Side-chain replacements in a minibinder against an XRE-family transcriptional regulator

Target, an XRE-family transcriptional regulator from Actinomycetota (possibly a single domain): MRVASPRTRRDLATLGAHLAAARKIQDLTQQELAERAGITRGTLVRLEAGEGGPRLEALLAVARVLGFSGALVDAADPLRTEFGRLHAGRADRKRVR

Starting binder, 63 residues: MSHHKTIKEKFGEIFADAFGKAFSALLNRFLSGSSSDDEDESIDDIFLRAIIAGLDRAIRELS

The two are predicted to dock like this:
């Protein structure tokens, strides 16, 4: 069973603290954000504490309410979205028909 | 009608710009094969660090 590296745990804690700050800037309580994101308050508390238990679904739901999910969705599969488009587009551009 | 932006919309715009720049810079370092002394990066690490950078910027701009 794999455990998160110390670096990953530190980054998750920083992420959680930043999510809490973003919520407060938008004048939302934890209860209000959790309700809008469709998650339990406990799940949000754990996410803001930097715990690795919350799933990506919960992070994306919070990101949607806070207004930054679009950038994440576009980048969530960078090899399929960005790399694939750049690769396919370059092949097509080089051919003249 | 005026171009009125909510704080959510401003947050999203600032995040998207800063996240995109951070992600591109970190990804270019990863793809070029550059290594620093203690660099053990994966794409997951780059994604997480870019999210943190984007949030940091949006928080600073709007707080």
């Amino acid at each position: 069973m794999r455990v998160a590296s110390p670096r990953t745990r530190r980054d998750l804690a920083t992420l959680g603290a930043h999510l809490a700050a973003a919520r407060k800037i938008q004048d939302l309580t934890q209860q209000e954000l959790a309700e809008r994101a469709g998650i339990t308050r406990g799940t949000l508390v754990r996410l803001e504490a930097g715990e690795g238990g919350p799933r990506l679904e919960a992070l994306l739901a919070v990101a949607r309410v806070l207004g930054f999910s679009g950038a994440l969705v576009d980048a969530a599969d960078p090899l399929r979205t960005e790399f694939g488009r750049l690769h396919a587009g370059r092949a097509d551009r080089k051919r003249v028909r | 009608m005026s171009h009125h932006k909510t704080i959510k919309e401003k947050f999203g715009e600032i995040f998207a710009d800063a996240f995109g720049k951070a992600f591109s810079a970190l990804l270019n370092r990863f793809l070029s094969g550059s290594s620093s002394d203690d660099e053990d990066e994966s794409i997951d690490d780059i994604f997480l660090r870019a999210i943190i950078a984007g949030l940091d910027r949006a928080i600073r701009e709007l707080s």

The site is mostly helical. Its nonpolar surface includes target L15, L19, A21, A22, I25, L66, F68, A71, L72 and A75, accompanied by polar target residues such as R7, D11, H18, Q26 and D27. The binder initially meets it with I7, K8, F11, F15, F19 and F23 from its first helix, F47, L48, I51, I52, L55 and I59 from its second, and the terminal S63.

All structures and effects on binding described here are computed, not measured. Each mutant is made from and compared with the baseline, meaning the best design up to that point.

K8S+F11L, in the first helix, is expected to hurt binding. Binder K8 lies against target L66 and G67, which the short serine only grazes. Leucine at position 11 keeps the phenylalanine's partners, target A22 and F68, and binder L62 gains contact with target I25. Either the shorter reach at 8 or the missing ring at 11 could be responsible, and neither change is kept.

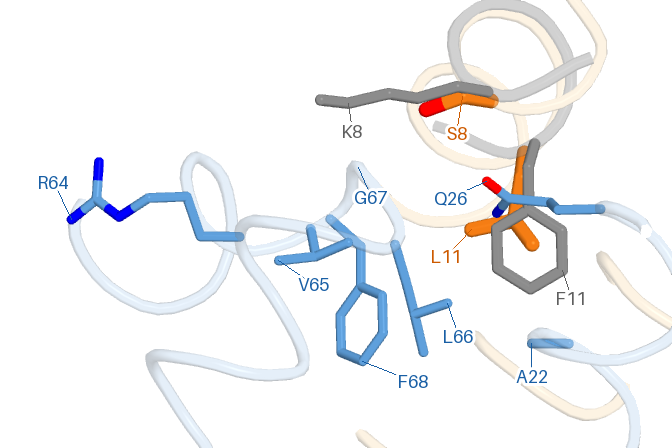
K8S+F11L near target A22, L66, G67 and F68, with old side chains in gray, new ones in orange and target residues in blue. In every panel, a dashed line is a polar contact in that particular model; the discussion ignores those that don't recur across predictions.

K8P+F23I is also expected to hurt. Proline at 8 touches target Q26 in place of L66 and G67, isoleucine at 23 loses the contact with target A75, and binder I7 comes away from target I25. Proline lacks a backbone amide hydrogen and may disturb the first helix, although its effect cannot be separated from that of F23I.

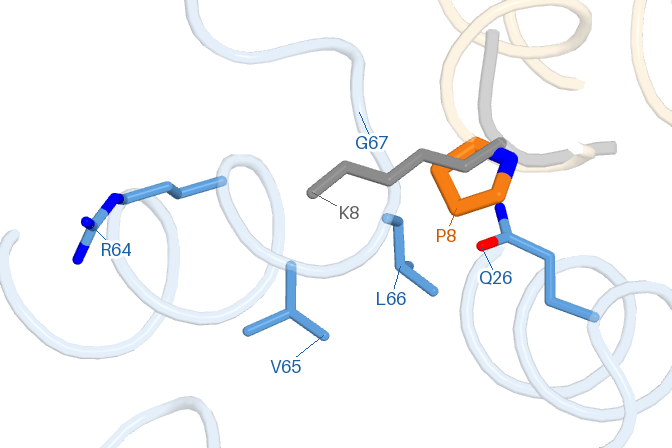
K8P beside target Q26, L66 and G67.

For F11V+E41W+I52S, the prediction is that binding is badly hurt. In the baseline, binder F11 rests on target A22 and F68, I52 meets target D11, T14 and L15, and loop residue E41 has no lasting partner. The mutant cannot be placed reliably on the target, so its contacts are unknown. Removing nonpolar bulk from both helices at once is a plausible cause.

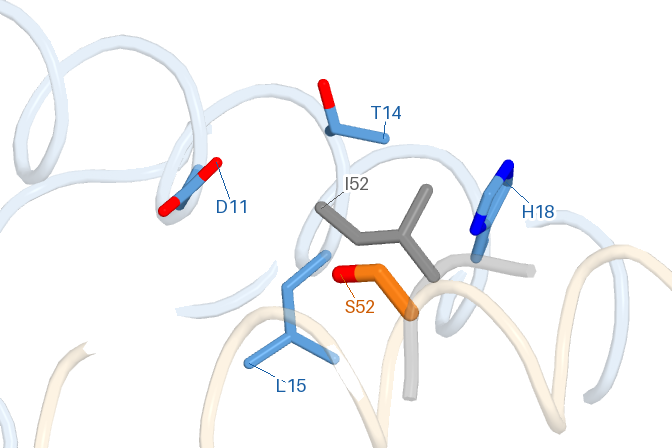
I52S with target D11, T14, L15 and H18.

R49Y+I59L+S63G is expected to hurt. Tyrosine removes the positive charge that binder R49 holds near target R7, but forms no persistent contact itself. Leucine at 59 retains target H18, A21 and I25 and adds A22, while glycine at 63 only brushes target I25, where serine lay against it. These contacts do not clearly explain the loss, and the starting design remains the baseline.

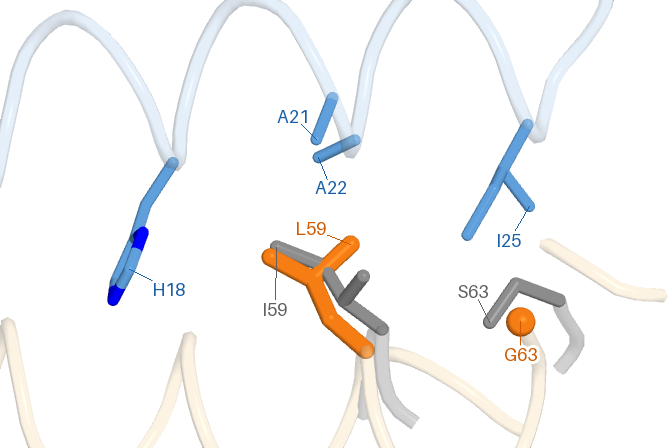
I59L+S63G next to target H18, A21, A22 and I25.

K8R+G20T+R29A is expected to help and becomes the baseline. Arginine at 8 preserves the contacts with target L66 and G67 and adds hydrogen bonds to the backbone of target R64 and V65. Its guanidinium group is well suited to the carbonyls typically left exposed near the end of a helix. Binder positions 20 and 29 do not engage the target before or after. The new bonds are thus the likeliest explanation, though the other replacements could act by stabilizing the first helix.

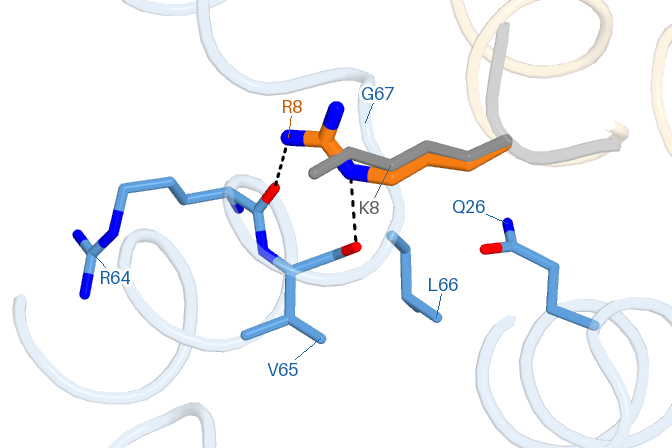
K8R alongside target R64, V65, L66 and G67.

D17E+S36A leaves predicted binding essentially unchanged and is not carried forward. Binder position 17, in the first helix, and position 36, in the loop, have no regular partner on the target with either side chain, which fits the neutral result.

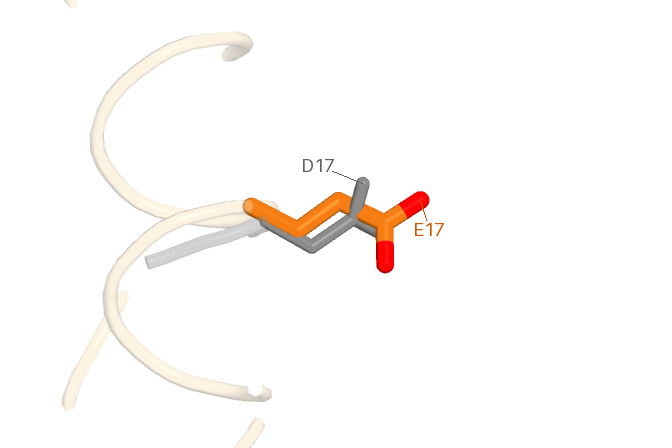
D17E, with no target residue near enough to draw.

I7K+D45T is expected to help, and both replacements join the baseline. Like isoleucine, lysine at 7 lies along target I25 and Q26, but it also donates a hydrogen bond to the I25 backbone and forms a salt bridge with target D27. A hydrocarbon stem with a charged tip appears to suit this partly nonpolar, partly acidic patch. Binder position 45 only skims target T8 in either form, so the lysine probably matters more, although it is not tested alone.

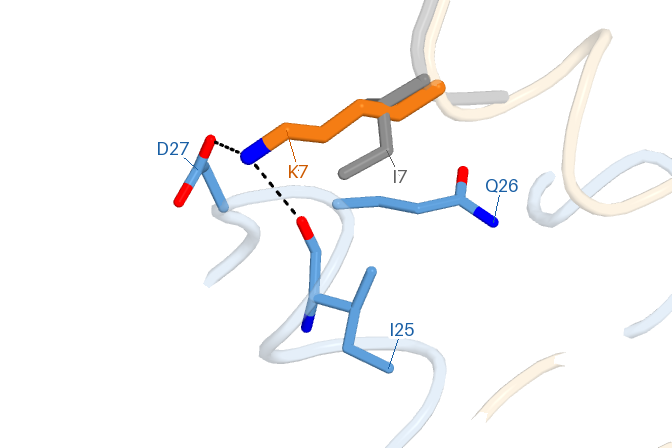
I7K with target I25, Q26 and D27.

Little difference in binding is expected from I51M+R57E, and the baseline stands. In the second helix, binder I51 touches target L72, whereas methionine also reaches target L15 and L59. Position 57 stays out of the interface. The wider reach brings no evident benefit, perhaps because ordering a flexible methionine has its own cost.

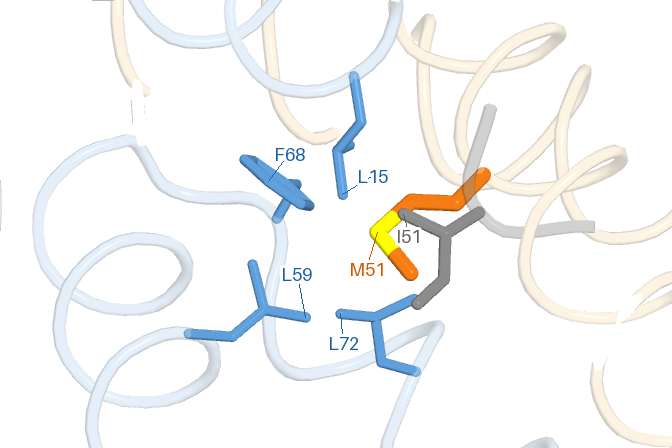
I51M among target L15, L59, F68 and L72.

F19L+L62I is expected to hurt severely. Binder F19 spans target A71, L72 and A75, but leucine holds only A75, and binder F23 loses its own contact with that alanine. Gains elsewhere do not compensate: isoleucine at 62 sits more firmly on target I25, binder F47 picks up target A75 and A76, and binder D56 meets target H18. The broad ring at 19 is probably needed to cover this stretch of target helix.

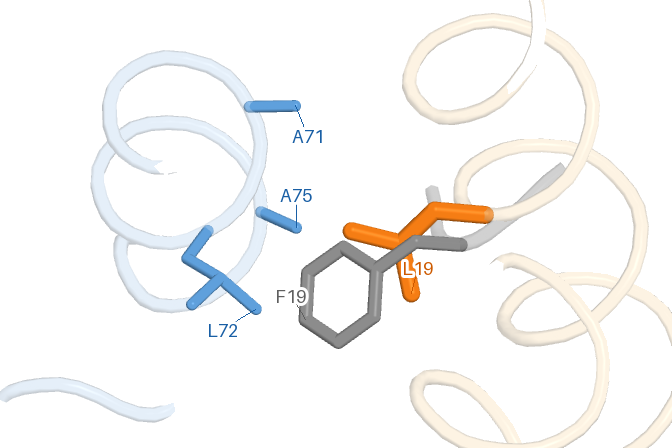
F19L facing target A71, L72 and A75.

S32A+S35T+I51M is expected neither to help nor to hurt, and is set aside. Binder positions 32 and 35 remain uninvolved with the target. Methionine at 51 again extends from target L72 to L15 and L59, while binder L55 loses contact with target L19. This repeated neutral result suggests that position 51 accepts either side chain.

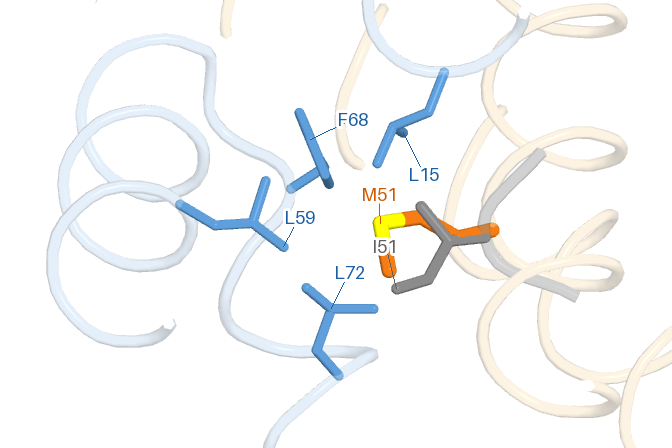
I51M shown with target L15, L59, F68 and L72.

R8H+L31W should hurt binding, according to the prediction. Histidine at 8 keeps the contact with target G67 and the hydrogen bond to the target V65 backbone, but loses the bond to R64. Binder position 31 has no consistent contact as leucine or tryptophan. The shorter, largely uncharged histidine seems an incomplete substitute for arginine.

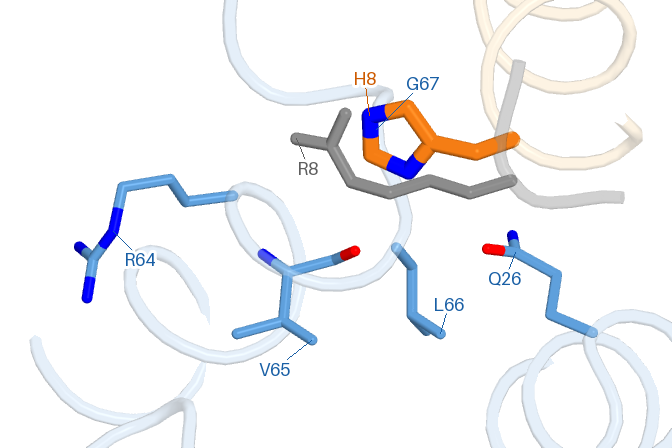
R8H near target R64, V65 and G67.

F11Y+L27M is expected to hurt greatly. Tyrosine at 11 meets the same target residues as phenylalanine, A22 and F68, and binder position 27 stays off the interface, so the contacts do not account for the result. One possibility is that the added hydroxyl is costly to bury in nonpolar surroundings. An effect of L27M on the binder's fold cannot be excluded.

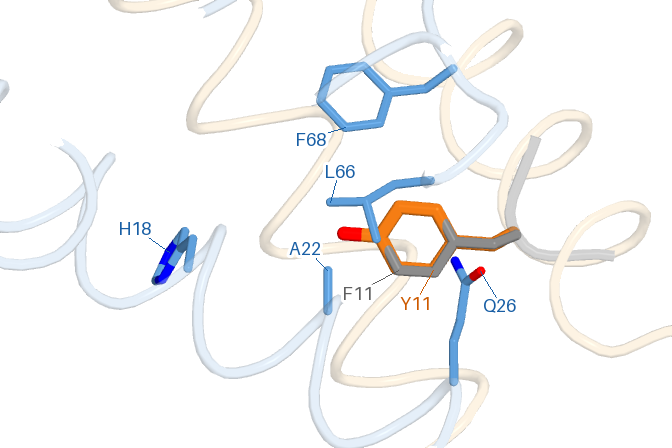
F11Y amid target H18, A22, Q26, L66 and F68.

With R8V+F15I, modelled binding is again badly hurt. Valine at 8 cannot make arginine's hydrogen bonds to the target R64 and V65 backbone and only grazes that region. Binder F15 covers target F68, A71 and L72, whereas isoleucine retains just F68. Binder S63 gains contact with target I25, but the losses along the first helix presumably outweigh it.

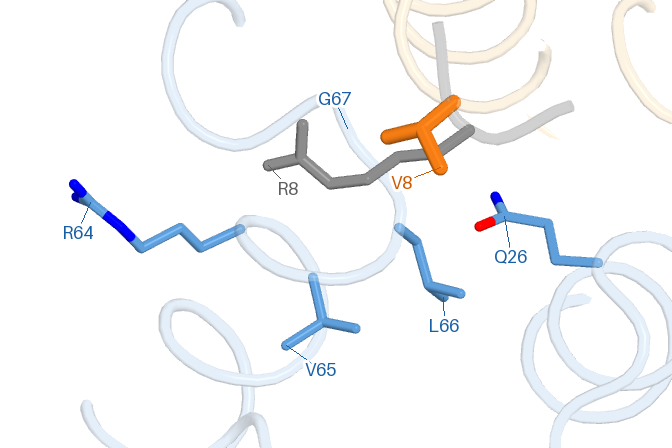
R8V beside target Q26 and R64 through G67.

R8P+E39P+D56E is expected to hurt. Proline at 8 gives up the hydrogen bonds to target R64 and V65 and makes only glancing contact nearby. Binder position 39 stays clear of the target, position 56 still just brushes target H18, and binder I43 gains a contact with target F83. Loss of the arginine is the most apparent cause, consistent with the other mutants that shorten this side chain.

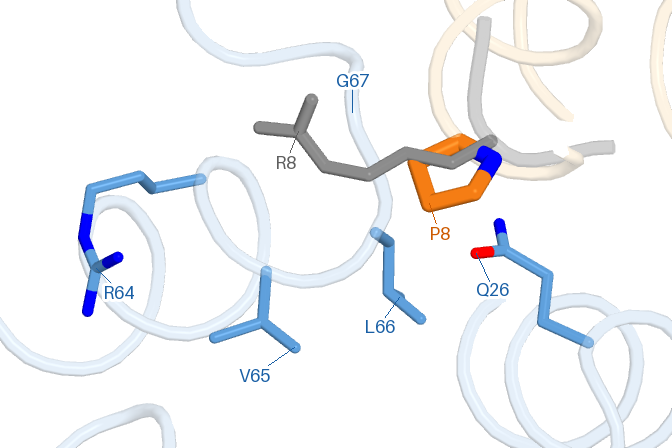
R8P with target Q26, R64, V65, L66 and G67.

A16W+R49H+S63T is predicted to hurt by a wide margin. In the current baseline, binder R49 lies against the like-charged target R7 but also forms a salt bridge with target D11. Histidine exchanges these for hydrogen bonds to both. Tryptophan at 16 and threonine at 63 make fuller contact than their predecessors with target A71 and I25, respectively. Elsewhere, binder F47 gains target A75 and L62 gains target I25, while binder F23 loses target A75 and L48 loses target L15. The missing salt bridge or a shift caused by the bulky tryptophan could each contribute.

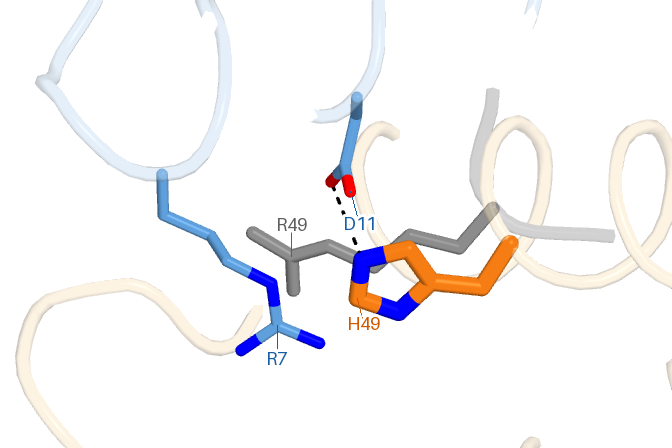
R49H next to target R7 and D11.

F15L+F23Y is expected to hurt substantially and is not adopted. Baseline F15 sits on target F68, A71 and L72, and F23 on target A75. No dependable bound arrangement emerges for the mutant, so new contacts cannot be described. The result agrees with a need for the ring at 15, though the hydroxyl added at 23 may share the blame.

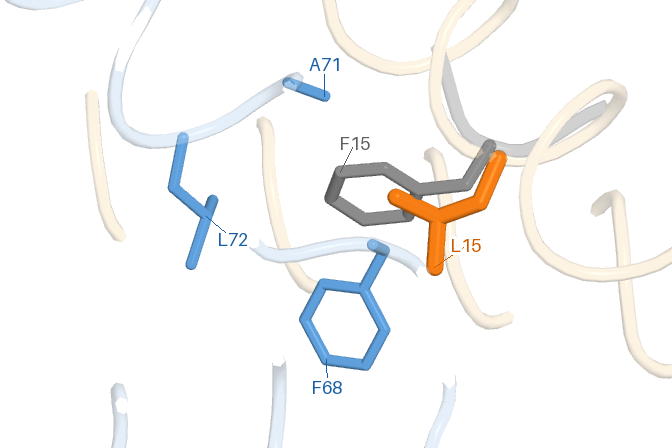
F15L with target F68, A71 and L72.

The best design overall is I7K+K8R+G20T+R29A+D45T. It is predicted to bind far better than the starting binder, and its interface is modelled with confidence.

Final binder: MSHHKTKREKFGEIFADAFTKAFSALLNAFLSGSSSDDEDESIDTIFLRAIIAGLDRAIRELS

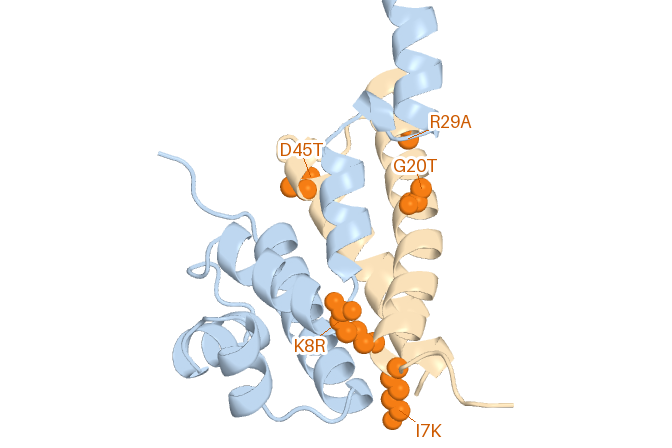
The whole final complex, with the target in pale blue, the binder in pale orange and side chains that differ from the start as orange spheres.

For this target, the predictions favor a broad nonpolar face with long, basic side chains at one end. On the binder's first helix, F11 covers target A22 and F68, while F15, F19 and F23 follow the target helix from F68 to A75. On the second, F47, L48, I51, I52, L55 and I59 supply nonpolar bulk against target residues including L15, H18, I25 and L72, with methionine tolerated at 51. The favored polar contacts come from binder K7, which reaches target D27 and the I25 backbone, and binder R8, which bonds to the backbone of target R64 and V65. The final model also pairs binder R49 with target D11, and binder D40 with target S5 and T8.

Because every mutant combines replacements, the lessons for single positions remain inferences. The predictions argue most strongly against exchanging the phenylalanines at binder positions 11, 15 and 19 for aliphatic residues, putting tyrosine at 11 or 23, or putting serine at 52. They also disfavor shorter side chains or proline at 8, and the combinations that remove R49. Extra contacts alone are a poor guide, since several mutants gain them with no predicted benefit.